# A nanobody against TsaE from Salibacter

The target was the tRNA threonylcarbamoyladenosine biosynthesis protein TsaE from Salibacter.

Target sequence: MSVDSTIKEDDLPGFVEETILPLRSDHNVFAFYGDLGAGKTTLIKEICHQLGIEKADVNSPTFALVNEYDNGKVYHFDFYRLEDETEAYDIGFEEYLDSGNLCLIEWPERIENLLPADTVKIVIQHCNFEERNYKVTGT

Starting nanobody, numbered sequentially along the chain: QVQLQESGGGLVEAGGSLRLSCLGSGLTSSLYIMGWFRQAPGKEREFVASIFLREGTANYADSVKGRFTISRDNAKNTVYLQMSSLKPEDTAVYYCAGRDYDDNKVWGQGTQVTVSS

Predicted starting complex, target first:
Amino acid sequence: MSVDSTIKEDDLPGFVEETILPLRSDHNVFAFYGDLGAGKTTLIKEICHQLGIEKADVNSPTFALVNEYDNGKVYHFDFYRLEDETEAYDIGFEEYLDSGNLCLIEWPERIENLLPADTVKIVIQHCNFEERNYKVTGT
Amino acid sequence: QVQLQESGGGLVEAGGSLRLSCLGSGLTSSLYIMGWFRQAPGKEREFVASIFLREGTANYADSVKGRFTISRDNAKNTVYLQMSSLKPEDTAVYYCAGRDYDDNKVWGQGTQVTVSS
Repeated sequence: MSVDSTIKEDDLPGFVEETILPLRSDHNVFAFYGDLGAGKTTLIKEICHQLGIEKADVNSPTFALVNEYDNGKVYHFDFYRLEDETEAYDIGFEEYLDSGNLCLIEWPERIENLLPADTVKIVIQHCNFEERNYKVTGT
Repeated sequence: QVQLQESGGGLVEAGGSLRLSCLGSGLTSSLYIMGWFRQAPGKEREFVASIFLREGTANYADSVKGRFTISRDNAKNTVYLQMSSLKPEDTAVYYCAGRDYDDNKVWGQGTQVTVSS
């Protein structure tokens, strides 16, 4: 199944509840594509919020590469600054992928070869001040 | 921290023109999009126009297309809204807004535009 939807920001909670979160029944790895400012972290904050994690606690781990939320049940990666796939190995990325816990990955382009085949891929484009387009595939 | 300050509001007759300015101060390089919103008394705030600061791509609400033009001067950290063919329905407080790369929003304090018949 694939989804291509333009969503106003006020409708993002409904989109996450109805379209994104149900995919967790069969998937634990989610990759977020989009330019800087496209809204990847905003979407991740909403996903985490609906899982009971305060939005203020969710920040892109651009320098640390990974943050853990909910006592290690949710892993949030940011590979924007990644120079080499070996840096992902150094932090144990494959162990996170194999954990069965939710993995939310920003800037997955640098580790595309490491992604499971059943990874949910979400491409985000900012359309105007209030609207974004979301393309969801890999389901 | 980014701060936004609107100016250029005032009283104008129907059919007239006004130019609003929004001056950014502080860490304005962190913004990637700026825009204008408006709120008439007793109504919800509505989108008017936005501009992507690097590309210069503009977007407009249907109600203002062809009458309003948004532009930017990045050297002055300023975004403009040129309003023409003004109607009484355009009467509102106009707010400048910006959005940074972390998707945080910043708002100005507003400037009143009143269009008389």

All structures and binding outcomes described here were predicted by computer, and none was measured.

## Around the target's Asn128 and Phe129

The first mutant had alanine in place of the binder's Asn59, and its predicted binding showed a gain over the starting design. This CDR2 position lay against the target's Asn128 with either side chain, and the binder's Phe47 now reached Asn128 too. Asparagine had made no hydrogen bond there, so trimming it may have freed space at little cost. This mutant became the working design.

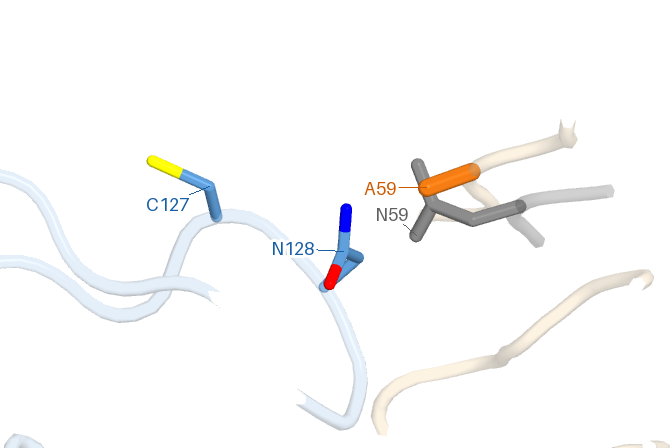
Alanine in place of Asn59 near the target's Cys127 and Asn128, with the old side chain in gray, the new one in orange and target residues in blue. Dashes in these pictures mark polar contacts in a single prediction; the description keeps to bonds found in a majority of the models.

With threonine in place of Gly35 in CDR1 and isoleucine in place of Gly98 in CDR3, predicted affinity went sharply down. Both glycines had only grazed the target's Phe129, and the mutant could not be placed reliably on the target. Branched side chains may have crowded this spot, though either substitution could have been responsible.

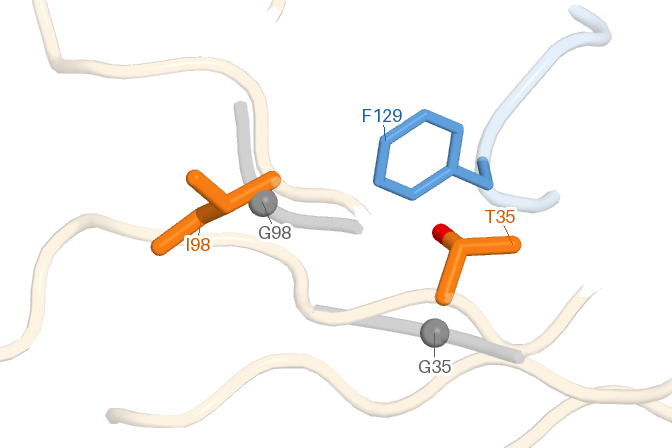
Threonine in place of Gly35 and isoleucine in place of Gly98, overlaid on the earlier design's pose beside the target's Phe129.

## The target's His126 strand and its neighbors

Glutamine in place of Phe52 was predicted to be very detrimental to binding. The CDR2 phenylalanine had rested against the target's His126 and Cys127, whereas glutamine reached only His126. Elsewhere, the binder's Arg99 lost its hydrogen bond to the target's Phe129 backbone, and its Glu55 came near the like-charged Asp35 of the target. A flexible polar side chain seemed a poor replacement for the flat ring, even though the binder's Tyr32 gained a hydrogen bond to the target's Arg132.

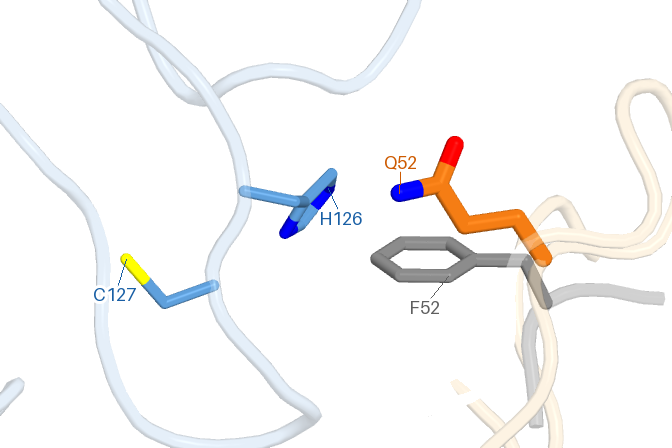
Glutamine in place of Phe52, with the target's His126 and Cys127.

When serine went in place of Asp103 in CDR3, the modelled affinity fell steeply. Aspartate had formed a hydrogen bond with the target's Thr42 and a salt bridge with its Arg132. Serine kept the hydrogen bond but had no charge to offer the arginine, which pointed to the salt bridge as the valuable interaction.

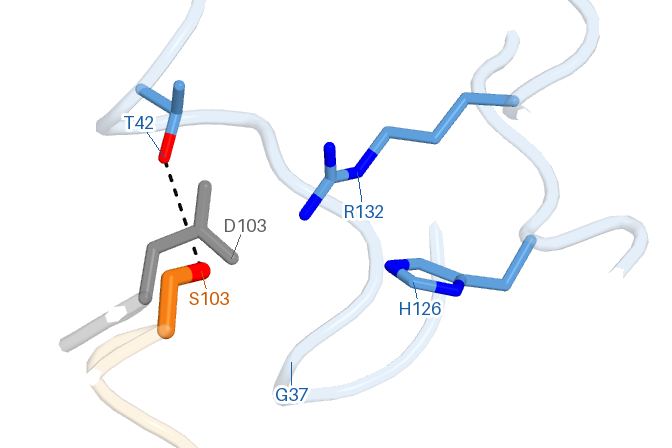
Serine in place of Asp103, with the target's Gly37, Thr42, His126 and Arg132.

Methionine in place of Ile33 made for a looser binder in the prediction. Isoleucine, in CDR1, had sat against the target's Asn128 and Phe129. Methionine kept both and extended to His126, but the binder's Phe52 lost touch with the target's Cys127. The longer side chain may have gained its reach at the expense of a neighbor's fit.

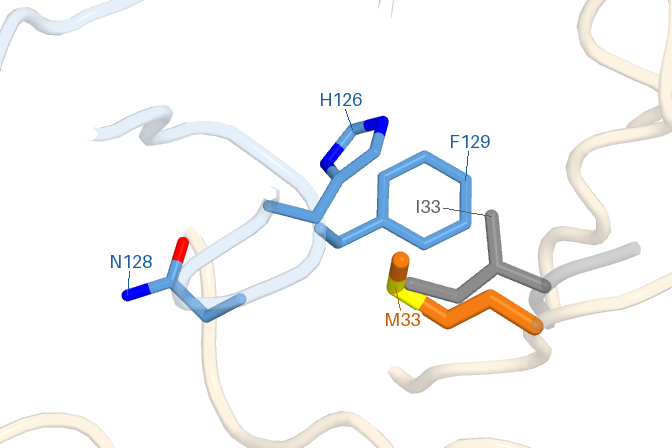
Methionine in place of Ile33, with the target's His126, Asn128 and Phe129.

Arginine in place of Tyr32, together with tyrosine in place of Gly98, left a binder predicted to be stronger. In CDR1, Tyr32 had lain against the target's Gly37 and His126, hydrogen-bonding to the backbone of the former and to the latter. Arginine kept those bonds and added one to the backbone of the target's Leu36, as suits a side chain rich in hydrogen-bond donors. The binder's Tyr98, like the glycine before it, scarcely met the target's Phe129. This comparison alone could not divide the credit, and both substitutions entered the working design.

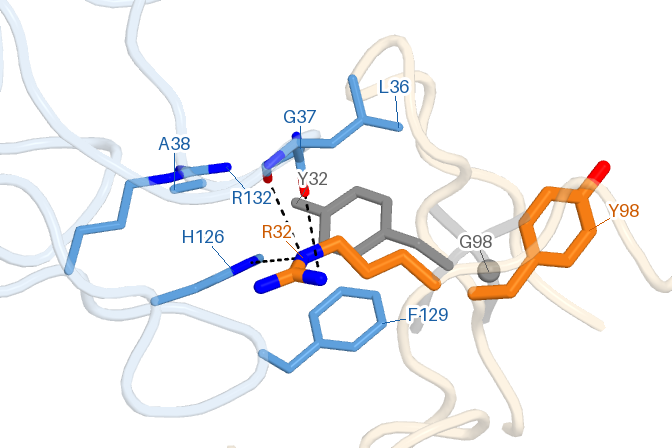
Arginine in place of Tyr32 and tyrosine in place of Gly98, with target residues including Leu36, Gly37, His126 and Phe129.

## CDR2 and the target's Cys127

For leucine in place of Phe52, the computed result was a loss of binding relative to the working design. Leucine touched the target's His126 but fell short of Cys127. The binder's Arg32 traded its bond to the target's Leu36 backbone for a salt bridge with Asp35, and the binder's Lys105 lost its salt bridge to the target's Glu9. Being hydrophobic was apparently not enough without the ring's length and shape.

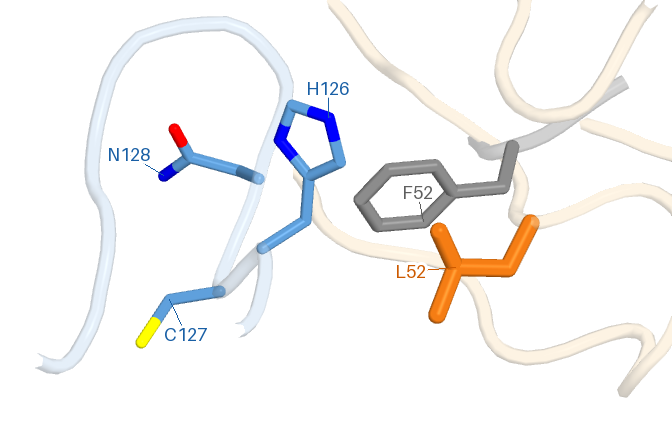
Leucine in place of Phe52, with the target's His126, Cys127 and Asn128.

With tyrosine in place of Phe52, predicted affinity went down. The ring stayed against the target's His126, and the side chain now hydrogen-bonded to that residue and to the Cys127 backbone. However, the binder's Phe47 came away from the target's Asn128 and Phe129. Accommodating the hydroxyl may have cost more in nearby packing than the new bonds repaid.

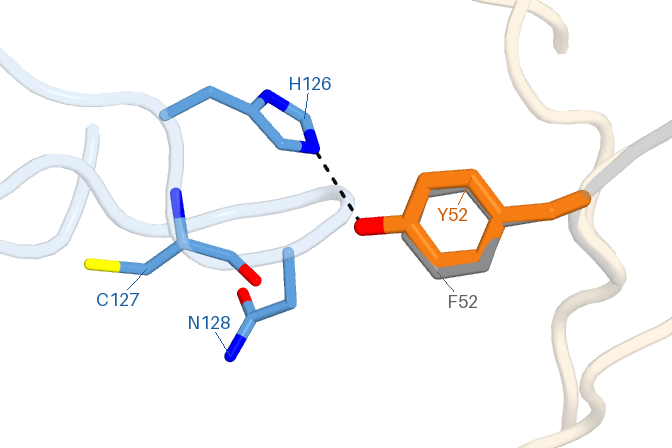
Tyrosine in place of Phe52 near the target's His126, Cys127 and Asn128, with the old binder overlaid on the new pose.

Histidine in place of Ser50 and arginine in place of Tyr98 were, as a pair, predicted to do severe harm to binding. The small CDR2 serine had nestled against the target's Phe129 and hydrogen-bonded to its backbone, while Tyr98 had only brushed that residue. No trustworthy arrangement of the complex emerged. A bulky histidine or a new charge near Phe129 could each have been to blame.

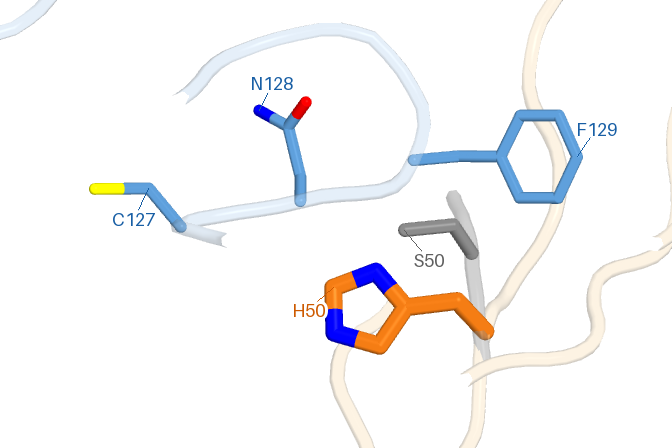
Histidine in place of Ser50, with the target's Cys127, Asn128 and Phe129.

The binder next received glutamate in place of Arg32 and aspartate in place of Phe52, and its computed affinity plunged. The model could not settle where it sat. Glutamate could not donate the hydrogen bonds that arginine had made to the target's Leu36 and Gly37 backbone, and aspartate had no ring to lay against the target's His126 and Cys127. Both plausibly hurt, but their effects were not separated.

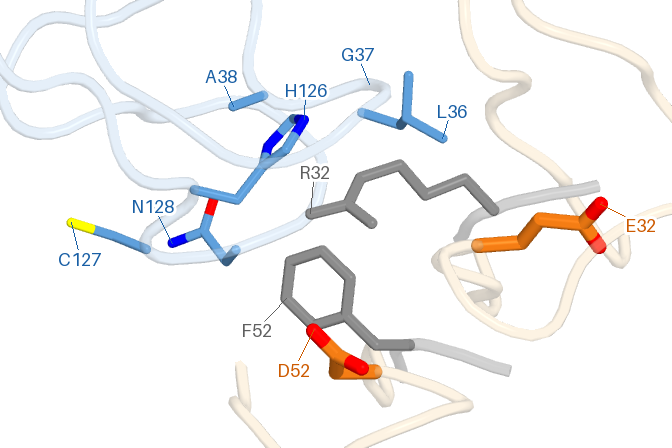
Glutamate in place of Arg32 and aspartate in place of Phe52, with target residues including Leu36, Gly37, His126 and Cys127.

## CDR3 and the target's Leu36 and Phe129 loops

Glycine in place of Tyr98 gave a tighter binder in the prediction. Neither residue did more than skim the target's Phe129, and the binder's Phe37 lost its contact with the target's Glu130, so the contacts did not explain the gain. This mutant became the working design. Because it restored the original glycine and came out ahead, it also showed that Arg32 had supplied the earlier paired improvement.

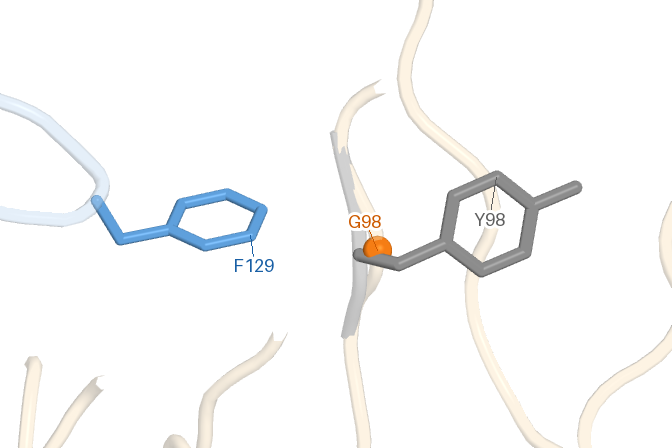
Glycine in place of Tyr98, with the target's Phe129.

Leucine in place of Tyr101 left the binder weaker by prediction. Both side chains at this CDR3 position leaned on the target's Leu36, and the binder's Phe37 regained the target's Glu130. The contacts offered no clear cause, although a broad aromatic ring may cover Leu36 better than another leucine does.

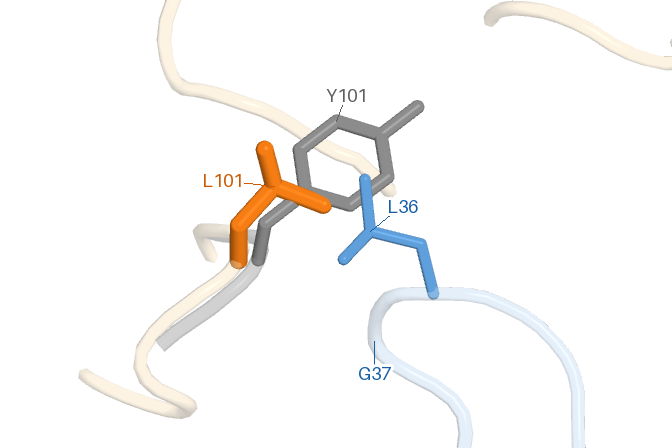
Leucine in place of Tyr101, with the target's Leu36 and Gly37.

For tyrosine in place of Phe52 combined with tryptophan in place of Arg99, the result was a large loss of predicted binding. Arg99, in CDR3, had formed a salt bridge with the target's Glu9, lain against its Phe129 and hydrogen-bonded to that residue's backbone. The mutant had no dependable position on the target. Tyr52 alone had been a milder setback in an earlier working design, so the bulky, uncharged tryptophan probably added to the damage.

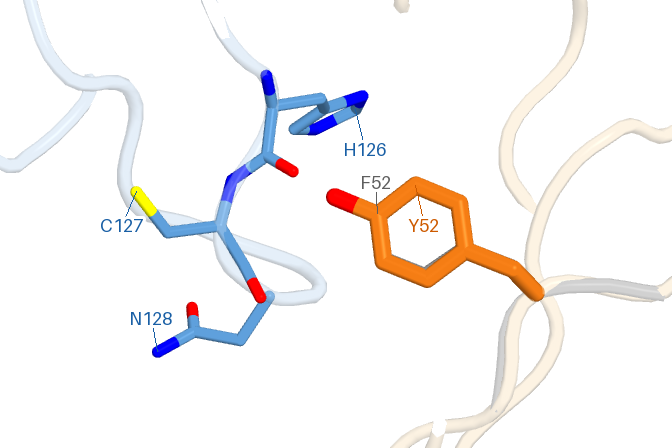
Tyrosine in place of Phe52, overlaid on the earlier design's pose beside the target's His126, Cys127 and Asn128.

With tyrosine in place of Arg32 and lysine in place of Arg99, predicted affinity was far down. Tyrosine lay against the target's His126 and hydrogen-bonded to its Arg132, but gave up arginine's hold on Leu36 and Gly37. Lysine preserved the contacts with the target's Glu9 and Phe129, while the binder's Asp103 moved near the like-charged Glu9. Undoing Arg32 probably explained part of the loss, and lysine's share remained unknown.

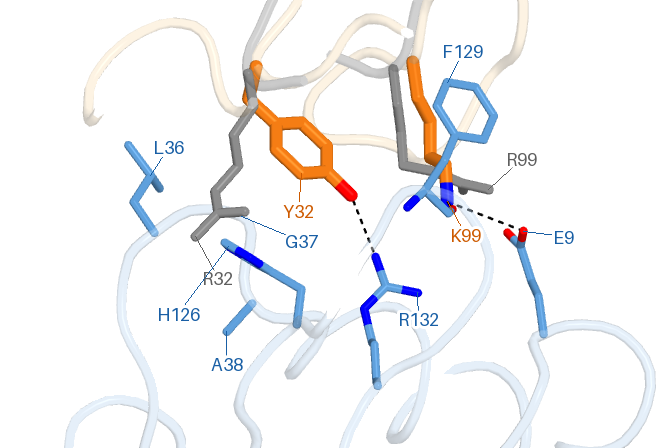
Tyrosine in place of Arg32 and lysine in place of Arg99, with target residues including Glu9, Leu36, Gly37, His126, Phe129 and Arg132.

## The binder's residues facing the target's Phe129

Arginine in place of Gly35, paired with aspartate in place of Phe52, was expected to be highly damaging to binding. The pair put a long, charged side chain where glycine had only just reached the target's Phe129, and removed the ring from the target's His126 and Cys127. The placement of this mutant was too uncertain to read new contacts from, and neither substitution could be singled out.

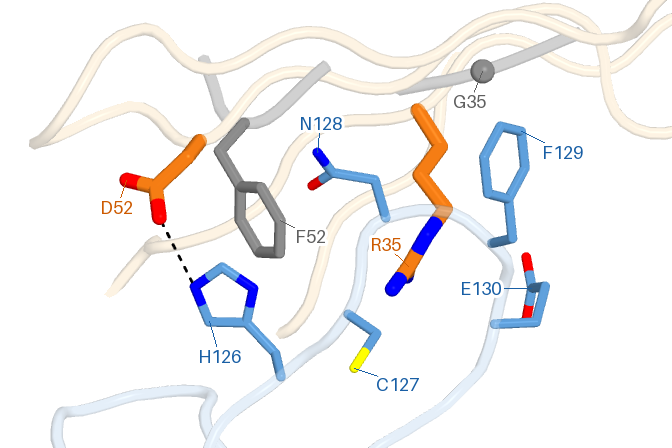
Arginine in place of Gly35 and aspartate in place of Phe52, with target residues including His126, Cys127 and Phe129.

When leucine went in place of Arg99, the modelled affinity fell. Leucine still lay against the target's Phe129, but lost the hydrogen bond to its backbone and the salt bridge to Glu9. It also removed a positive charge from beside the target's Arg132. Those polar interactions seemed to be worth more than relief from that repulsion.

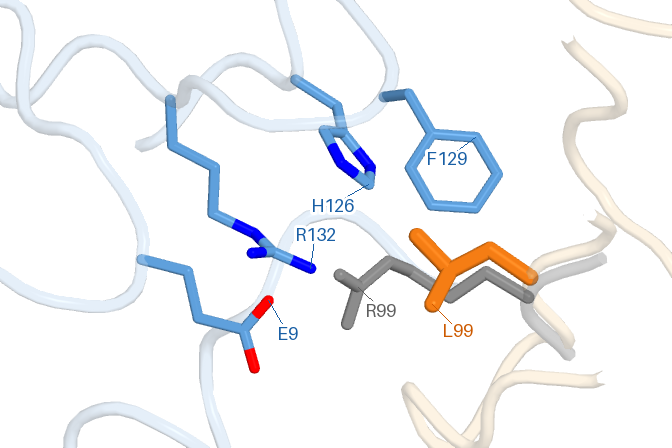
Leucine in place of Arg99, with the target's Glu9, His126, Phe129 and Arg132.

Tyrosine in place of Gly35 made a much looser binder in the prediction. The new ring made fuller contact with the target's Phe129 than glycine had, but the whole binder shifted. Its Ile33 left the target's Asn128 and Phe129 for His126, and its Phe47 also lost Asn128. Tyrosine appeared to fill space that the target needed.

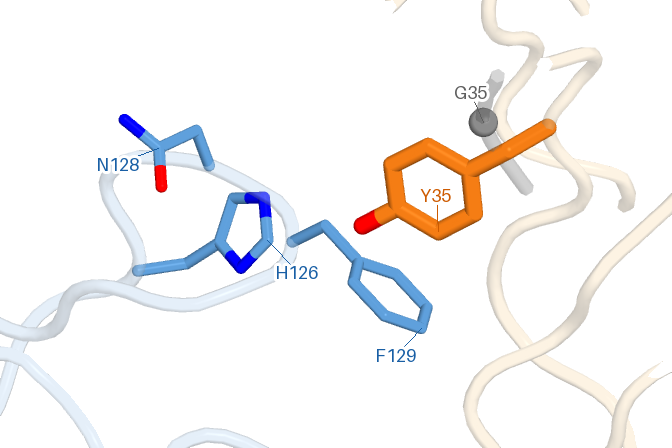
Tyrosine in place of Gly35, with the target's His126, Asn128 and Phe129.

Glutamate in place of Gly98 left a far weaker binder by prediction. Like glycine, it hardly met the target's Phe129, and it found no partner for its charge on the target. The binder's Arg32 lost its bond to the target's Leu36 backbone and its contact with Gly37. Since tyrosine had also done worse than glycine here, CDR3 may have needed glycine's small size or backbone freedom.

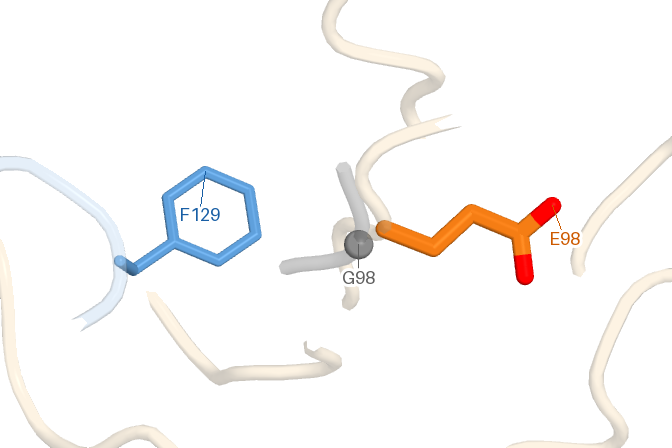
Glutamate in place of Gly98, with the target's Phe129.

## What the target wants from a binder

The best design overall differed from the start by alanine in place of Asn59 and arginine in place of Tyr32. It was predicted to bind far better than the starting nanobody, and its interface was modelled with confidence.

Final sequence: QVQLQESGGGLVEAGGSLRLSCLGSGLTSSLRIMGWFRQAPGKEREFVASIFLREGTAAYADSVKGRFTISRDNAKNTVYLQMSSLKPEDTAVYYCAGRDYDDNKVWGQGTQVTVSS

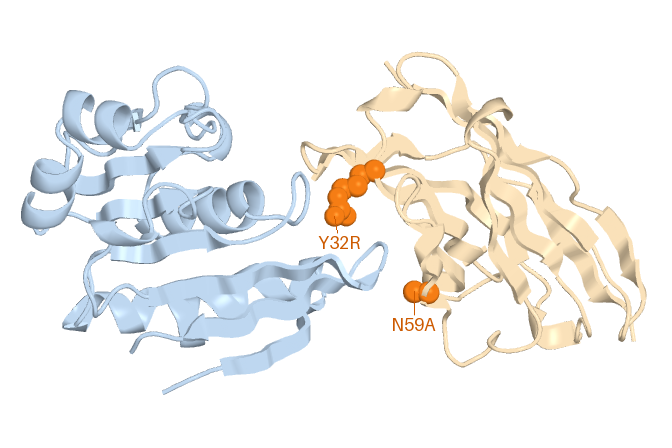
The whole final complex, with the target in pale blue, the binder in pale orange and the side chains that differ from the start as orange spheres.

The predictions favored a snug pocket for the target's Phe129, lined by the binder's Ile33, Phe37, Phe47, Ser50, Ala97, Arg99 and Lys105, with glycine kept at binder positions 35 and 98. Beside it, they preferred a small alanine at 59 against the target's Asn128, phenylalanine at 52 across the target's His126 and Cys127, and tyrosine over leucine at 101 against the target's Leu36.

Among the binder's polar residues, they favored Arg32 for hydrogen bonds to the target's Leu36 backbone and His126, Asp103 for its salt bridge to the target's Arg132, and Arg99 for the target's Glu9 and Phe129 backbone. Lys105 also paired with Glu9, but was never varied.

The predictions argued against adding bulk around the target's Phe129, replacing the binder's Phe52 even with tyrosine, and removing the charges at binder positions 99 and 103. A new contact was no guarantee of better predicted binding, particularly when neighboring residues lost theirs.